# Designing a minibinder against human SETD9

The target was human SET domain-containing protein 9 (SETD9).

Target sequence: MPGRLLRGLWQRWRRYKYRFVPWIALNLSHNPRTLRYVPEESKDKVISDEDVLGTLLKVFQALFLNDFNKQSEILSMLPESVKSKYQDLLAVEHQGVKLLENRHQQQSTFKPEEILYKTLGFSVAQATSSLISAGKGVFVTKGLVPKGAVVSMYPGTVYQKYEPIFFQSIGNPFIFRCLDGVLIDGNDKGISKVVYRSCNGRDRLGPLKMSDSTWLTSEIHNPLAVGQYVNNCSNDRAANVCYQEFDVPAVFPIELKQYLPNIAYSYDKQSPLRCVVLVALRDINQGEELFSNYYTIVS

Starting minibinder sequence: SKVRVTIEGSDPEKVREIVDRAVEIAEELGGEVVIEITFDGNKLYVYIVVEGLSEEDAKRLAEEIRKIAEELGVKVEVKIKPEK

In silico complex, binder last:
């Protein structure tokens, strides 16, 4: 009977549709993959883009200066307009190499999480979640997070609308869907990891990296880049952070791009790089786990 | 040695299984993996290049990929090229 065959094919199609249908088609439909309710009248931004940018620049600058002896070699390969920002430090580093090198180098090479604490007054890290069966979570490990602070960044490969994300999407709980259909694959394992590294190698300018790949490793250079492990809120766990989308402006300092935990999948030069930050909805005390107010559609 | 793998198939779970296994072995062997995936509306095409392998490890990777592709009935072409 044709009806029985059609029902069987329909059930097989329903089971496989996200495996066979390219992400481009899903993005064009504008169907949300999340249960996130963001009415068109509401703003999903708690703080301004200028505040986000200012915070990222402050942190990335501090990370860069903490490791300045390694960065001075990279600076020698950059335009004079960039090097002139650091000319006093380059002069001091050159003069002091023989006399003060060992003592000051030890103090100038703090761990990234210590730089975060010194810069923002708090630090975060991933650890085993307080939720049973949730795996990893993200915790405030030191200090107090004030309401409105940028607490974390969602790492991963950025896919524009109309770009394919086939295998990366299968069984992948770390795909973040932006309001406009841009996707970020924050999975640090398997095919997703290899894709990110392939894009990072593609965009590298000699020794200068145009994105941070260390979020894929055990030694993270950007301590904010743990946002893929922030769990969703629930009835038993109220949200204390929200996600906020941010496009990296064209004026972003080239020497600081090495700390951006995002990279575009293709050479789409027409669109700015999308980043996603996590912003505190209230003061968050030391020892608290982060929970987002963003709902994910689980299909 | 450089290993170039081309995978072609219409069953995405079987293609994914080969890709997952290839990536796993390549990382165990210390190879640098580059991947590109395309879809023509009917079949998936996966291009994998693994660099930085010894000749012995490259042959092991190629043999393992061919074995699992045969088990799954998926079309695979594997080439080994010397590196500079």
């Amino acid at each position: 009977m044709p009806g029985r065959l059609l029902r069987g094919l329909w059930q097989r199609w329903r089971r496989y549709k996200y495996r066979f249908v390219p992400w481009i088609a899903l993005n064009l439909s504008h169907n949300p993959r999340t249960l996130r309710y963001v009415p068109e009248e509401s703003k999903d931004k708690v703080i301004s883009d200028e505040d986000v940018l200012g915070t990222l620049l402050k942190v990335f600058q501090a990370l860069f200066l903490n490791d300045f002896n390694k960065q001075s070699e990279i600076l020698s390969m950059l335009p004079e307009s960039v090097k002139s920002k650091y000319q006093d430090l380059l002069a001091v580093e050159h003069q002091g190499v023989k006399l003060l090198e060992n003592r000051h180098q030890q103090q100038s090479t703090f761990k990234p999480e210590e730089i975060l604490y010194k810069t923002l007054g708090f630090s975060v890290a991933q650890a085993t979640s307080s939720l049973i069966s949730a795996g990893k979570g993200v915790f405030v490990t030191k200090g107090l997070v004030p309401k409105g602070a940028v607490v974390s960044m969602y790492p991963g490969t950025v896919y524009q609308k109309y770009e394919p994300i086939f295998f990366q999407s299968i069984g992948n709980p770390f795909i973040f869907r932006c309001l406009d259909g841009v996707l970020i694959d924050g999975n640090d394992k398997g095919i997703s990891k290899v894709v990110y590294r392939s894009c990072n190698g593609r965009d590298r300018l000699g020794p200068l990296k145009m994105s941070d790949s260390t979020w894929l490793t055990s030694e993270i250079h950007n301590p904010l880049a743990v946002g893929q492990y922030v769990n969703n809120c629930s009835n038993d766990r109220a949200a204390n952070v929200c996600y906020q989308e941010f496009d990296v402006p064209a004026v972003f300092p080239i020497e600081l791009k090495q700390y951006l935990p995002n990279i575009a999948y293709s050479y789409d030069k027409q669109s700015p790089l999308r980043c996603v930050v996590l912003v505190a909805l209230r003061d968050i005390n030391q020892g608290e786990e982060l929970f987002s107010n963003y709902y994910t559609i689980v299909s | 040695s450089k290993v170039r793998v081309t995978i072609e198939g219409s069953d995405p779970e079987k293609v994914r299984e080969i890709v997952d296994r290839a990536v796993e072995i390549a990382e165990e062997l210390g190879g640098e993996v580059v991947i590109e995936i395309t879809f023509d509306g009917n079949k998936l095409y996966v291009y994998i290049v693994v660099e930085g392998l010894s000749e012995e490890d490259a042959k092991r990777l190629a043999e393992e990929i061919r074995k699992i592709a045969e088990e799954l009935g998926v079309k695979v072409e594997v080439k080994i090229k010397p590196e500079k």

All structures and binding changes described here were computed predictions, not laboratory measurements.

## Strands 2 and 3 and their connecting loop

The first variant, L44W+Y45K, was predicted to leave binding about the same. On strand 3 of the binder, L44 had rested against target F166 and F167, and the larger W44 kept both while also reaching target P164. Binder position 45 made no lasting contact as either tyrosine or lysine.

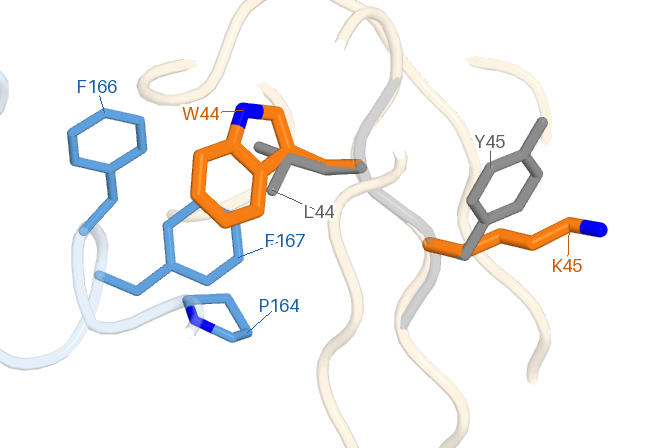
L44W+Y45K near target P164, F166 and F167, with the old binder overlaid on the new pose, old side chains in gray, new ones in orange and target residues in blue. These views use one predicted model apiece and draw its polar contacts as dashes; the description keeps to bonds found in a majority of the models.

N42D alone was not expected to alter affinity appreciably. Neither side chain at this binder loop position engaged the target steadily. The pose shifted, bringing binder P12, E13 and R16 against target L26, L28 and I191, respectively, while binder E27 lost its salt bridge to target R197. These gains and losses may have offset each other.

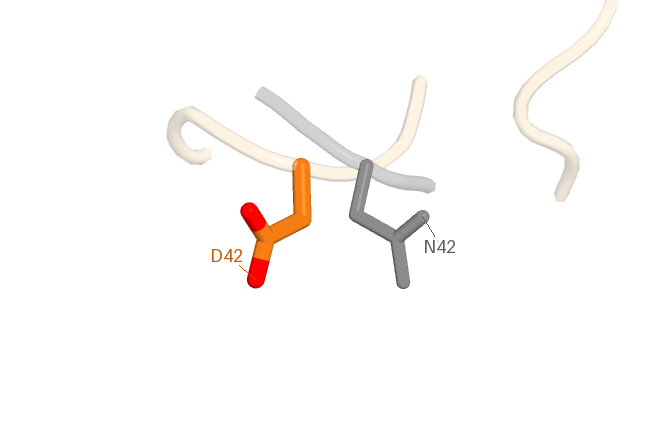
N42D, with no target residue near enough to be drawn.

With F39Y+N42D+L44W, predicted binding again matched the starting design. Binder F39 on strand 2 had contacted target F166, whereas Y39 met target V21 in a shifted pose. W44 kept the leucine's partners, target F166 and F167, and D42 had no stable partner. Binder P12 and E13 picked up contacts, but the E27 salt bridge was again lost.

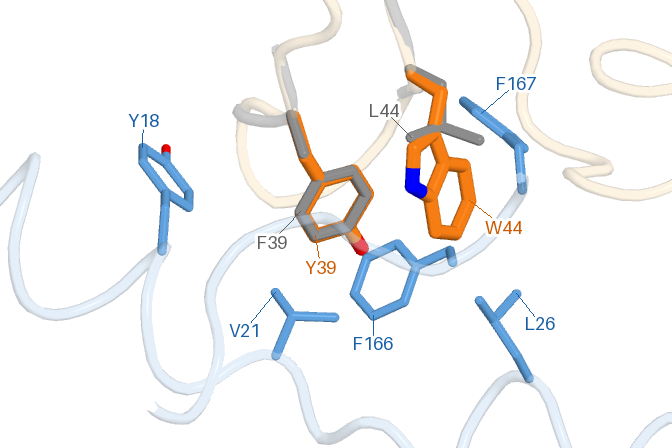
L44W and F39Y near target Y18, V21, L26, F166 and F167, with the old binder overlaid on the new pose.

N42D+L44W was predicted to weaken binding, though with some doubt. The binder could not be placed reliably on the target, so there were no contacts to explain the result. The starting design remained the running best.

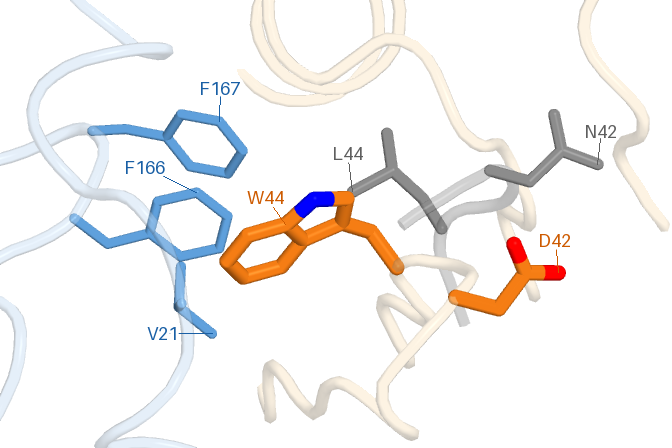
N42D+L44W with target V21, F166 and F167.

## Helix 1 and the neighbouring strands

V23I+V34Y+F39Y was expected to enhance affinity. On binder helix 1, V23 had touched target V194, and the longer I23 reached target I191 as well. Binder I35 also gained contact with I191. On strand 2, V34 had grazed target S198, while Y34 lightly brushed target V194, R197 and S198, and Y39 stayed against target F166. Fuller hydrophobic packing around target I191 and V194 was a plausible cause, although no change was tested alone. All three were carried forward in the new running best.

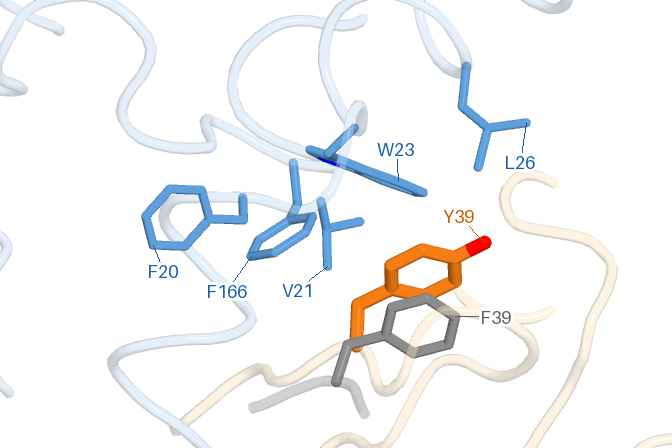
F39Y with target F20, V21, W23, L26 and F166.

R16H was expected to bind about as well as that design. Binder R16 had lain against target F167 and I170 and hydrogen-bonded to the I170 backbone, but the shorter histidine kept only F167. As the pose moved, binder V19 and V46 lost their packing, while binder P12 met target Y16, R19 and F20, perhaps in compensation. The arginine was retained.

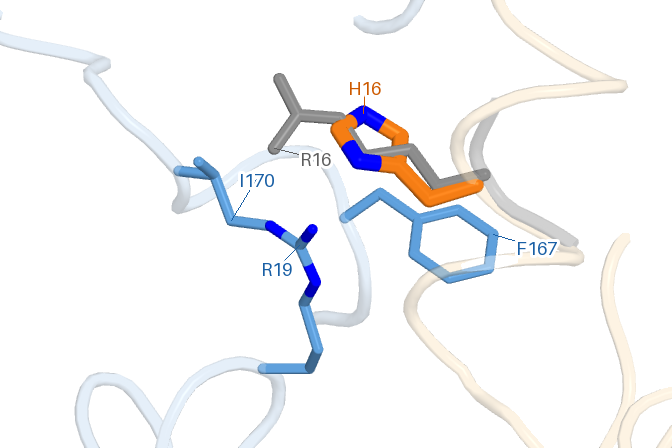
R16H near target R19, F167 and I170, with the old binder overlaid on the new pose.

D40S+N42D made little difference to predicted affinity and was not kept. Binder position 40, on strand 2, had no persistent contact before or after, while the previously unengaged position 42 now skimmed target R14 and Y18. In the altered pose, binder Y39 exchanged its packing against target F166 for a hydrogen bond to target R14. Binder P12 and E13 gained contacts, and I35 lost target I191.

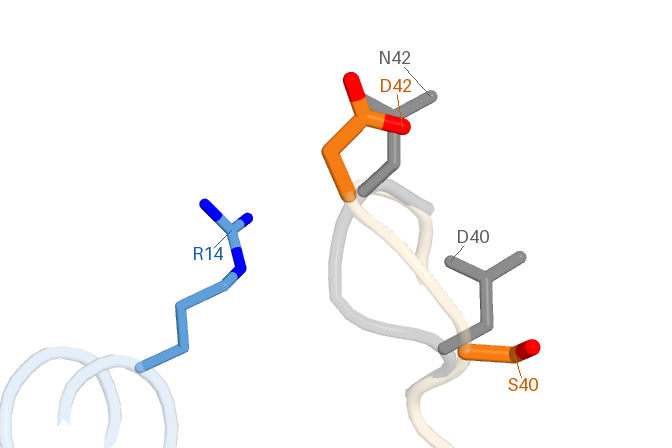
D40S+N42D near target R14, with the old binder overlaid on the new pose.

D40S+L44W was predicted to strengthen binding. S40, like the aspartate, had no steady partner, while W44 added target P164 to the F166 and F167 contacts that leucine had made. The pose shifted, and binder Y39 left target F166. A broad indole ring could suit this patch of proline and aromatic side chains, but W44 had made the same contacts in the first variant with no predicted benefit. Any advantage therefore seemed to depend on S40 or the changes already adopted. This variant became the running best.

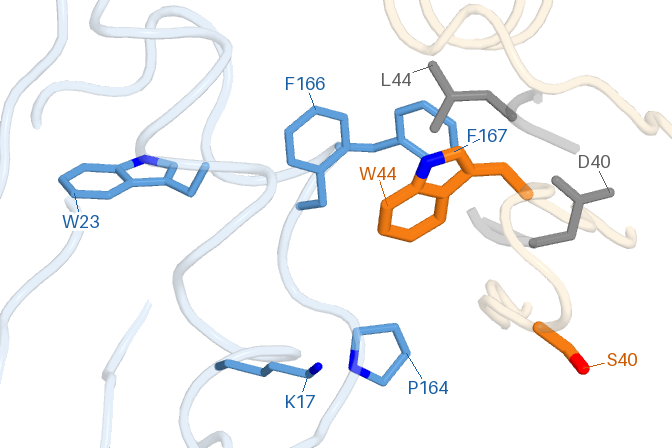
D40S+L44W with target K17, W23, P164, F166 and F167.

## Helix 1 near target F167 and I170

For V19I+N42D+V49T, affinity was expected to stay level. Binder V19 had contacted target I191, and I19 extended to target F167 too. D42 formed a salt bridge with target R14 where asparagine had made no steady contact, and position 49 on strand 3 remained uninvolved. Other contacts were traded: binder W44, for example, gained target Y18 but lost target P164. Despite the new charge pair, the running best stood.

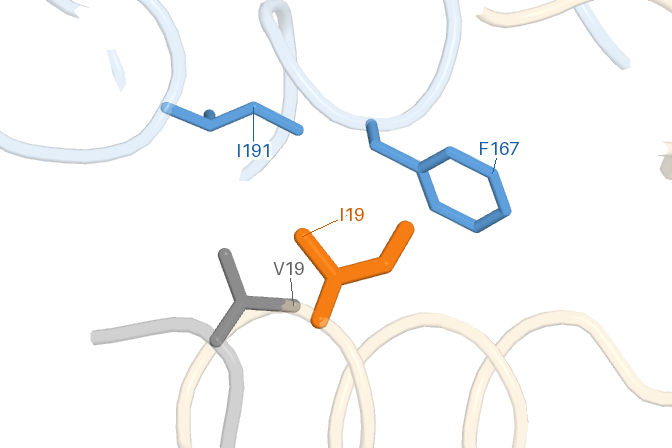
V19I with target F167 and I191.

V15I+T38R+K43R was predicted to neither strengthen nor weaken binding, and was set aside. Binder I15 sat against target F167 just as valine had, and strand positions 38 and 43 made no lasting contact in either form. Elsewhere, binder E13, R16 and Y39 gained packing against target N31, I170 and Y18, respectively, while W44 lost target P164.

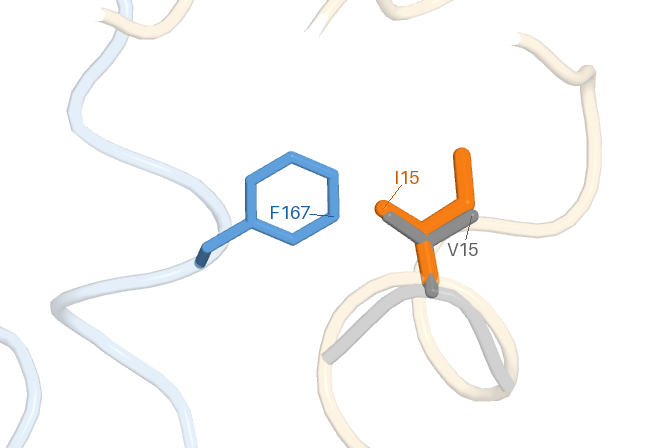
V15I beside target F167.

E13L+E17K+K43R was expected to be a slightly stronger binder. On helix 1, E13 had hydrogen-bonded to target N31, whereas L13 only grazed target I170, and binder R16 gained packing against that same isoleucine. Positions 17 and 43 had no stable partners before or after. A less polar neighbour for target I170, or the removal of two negative charges from the helix, might have helped, but these effects were not separated. The three changes joined the running best.

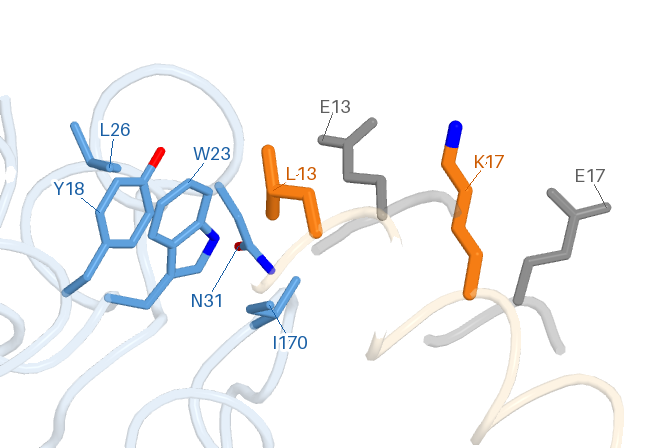
E13L and E17K with target Y18, W23, L26, N31 and I170.

V15I+Y47K left predicted binding essentially unchanged and was not adopted. Binder position 15 again kept target F167, and position 47 on strand 3 had no regular contact as tyrosine or lysine. Binder Y39 and W44 reached target L26, and Y39 also met target F166, but R16 lost its packing against target I170 and W44 lost target P164.

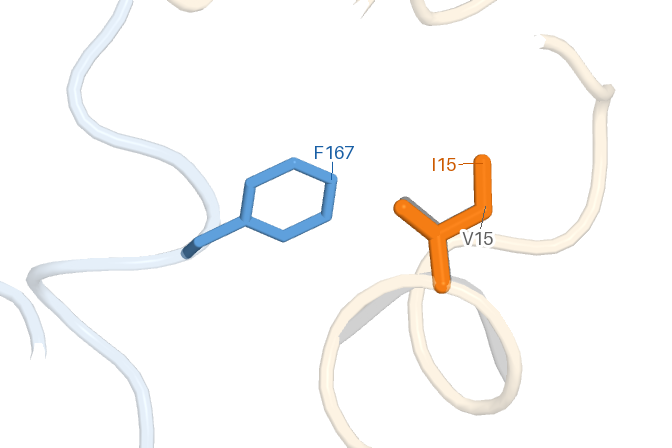
V15I beside target F167, with the old binder overlaid on the new pose.

V15I+T38R+N42D was expected to enhance affinity and became the running best. The contacts did not explain why: I15 touched target F167 as valine had, and binder positions 38 and 42 still had no steady partners. Each change had appeared earlier in variants with no predicted gain, which suggested that the benefit depended on the combination or on the surrounding sequence.

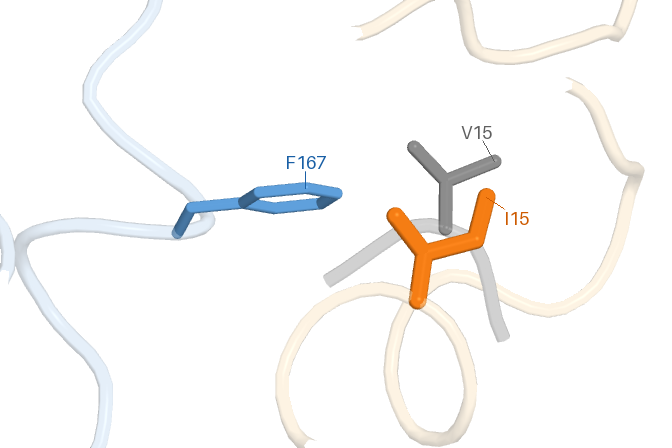
V15I with target F167.

## Strand 2 near target Y18

V19I+Y39L was predicted to bind about as strongly as the running best, which it did not replace. Both binder positions kept their partners, with I19 against target I191 and L39 against target Y18. Binder E32 and V33 formed polar contacts with target R197, and the binder G41 backbone hydrogen-bonded to target R14. Meanwhile, binder R16 lost its packing against target I170 and I191.

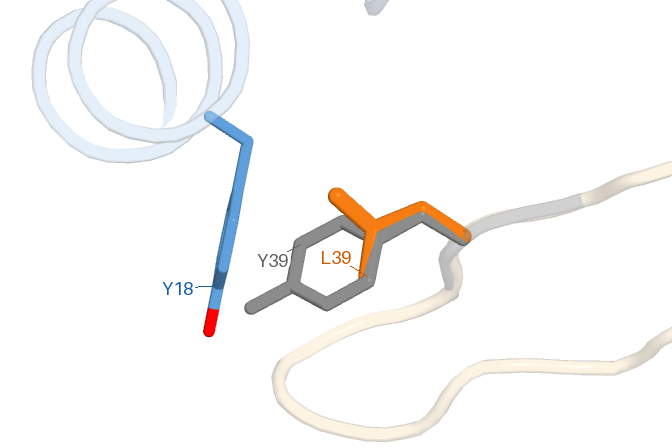
Y39L beside target Y18, with the old binder overlaid on the new pose.

Y39L on its own was expected to reduce affinity. Where the tyrosine had lain against target Y18, leucine instead met target R19 through packing and a backbone hydrogen bond. Binder E32 gained a salt bridge to target R197, but R16 lost target I170 and W44 lost target F166. The loss of this hydrophobic packing may have outweighed the new polar contacts. Comparison with the preceding variant suggested that I19 had made the leucine tolerable, possibly by favoring a pose that preserved contact with target Y18. Y39 was retained.

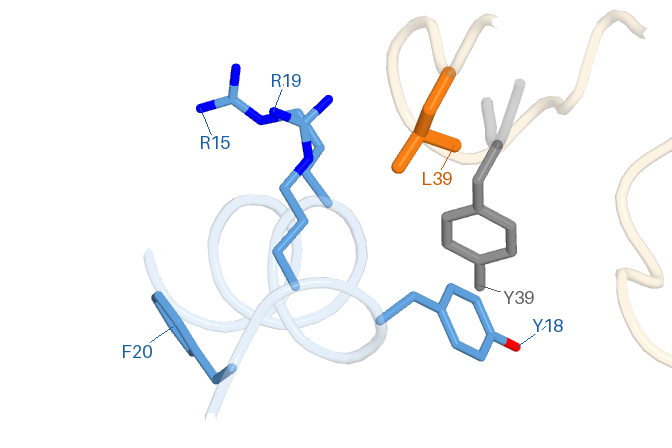
Y39L with target R15, Y18, R19 and F20.

## The whole interface

The overall best design carried E13L+V15I+E17K+V23I+V34Y+T38R+F39Y+D40S+N42D+K43R+L44W. It was expected to be a far stronger binder than the starting design, and its interface was predicted with confidence.

Final sequence: SKVRVTIEGSDPLKIRKIVDRAIEIAEELGGEVYIEIRYSGDRWYVYIVVEGLSEEDAKRLAEEIRKIAEELGVKVEVKIKPEK

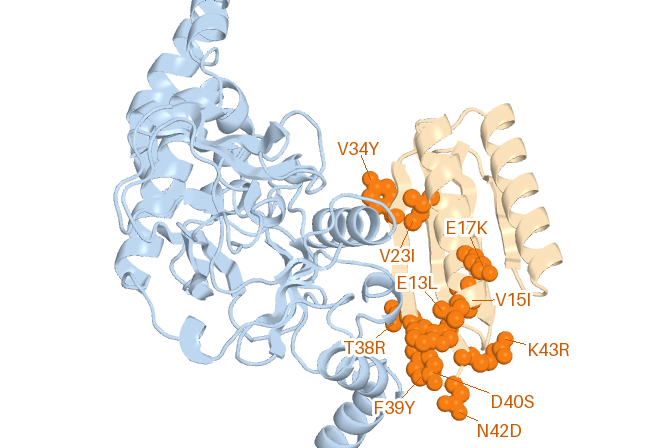
The whole final complex, with the target in pale blue, the binder in pale orange and side chains that differ from the start as orange spheres.

The predictions favored a binder that covered two hydrophobic patches on SETD9. At target F166 and F167, binder P12 and the aromatic W44 contacted both rings, while the aliphatic I15 and I37 met F167. At target I191, V194 and V195, the branched hydrophobic side chains of binder V19, I23, V33 and I35 supplied the packing. Around these patches, binder Y34 lay against target S198 and Y39 against target Y18. Polar links ran from binder R16 to the target F167 backbone, from the acidic E27 to target K193, and from the I35 backbone to target S198.

On this scaffold, the predictions favored isoleucine at 15 and 23, tyrosine at 39 and tryptophan at 44, though each helped only as part of a combination. They argued against leucine at 39 while position 19 remained valine and, less firmly, against adding only N42D+L44W to the starting sequence. They also gave no reason to trade packing for extra salt bridges or hydrogen bonds at the rim, since such exchanges repeatedly failed to improve predicted binding.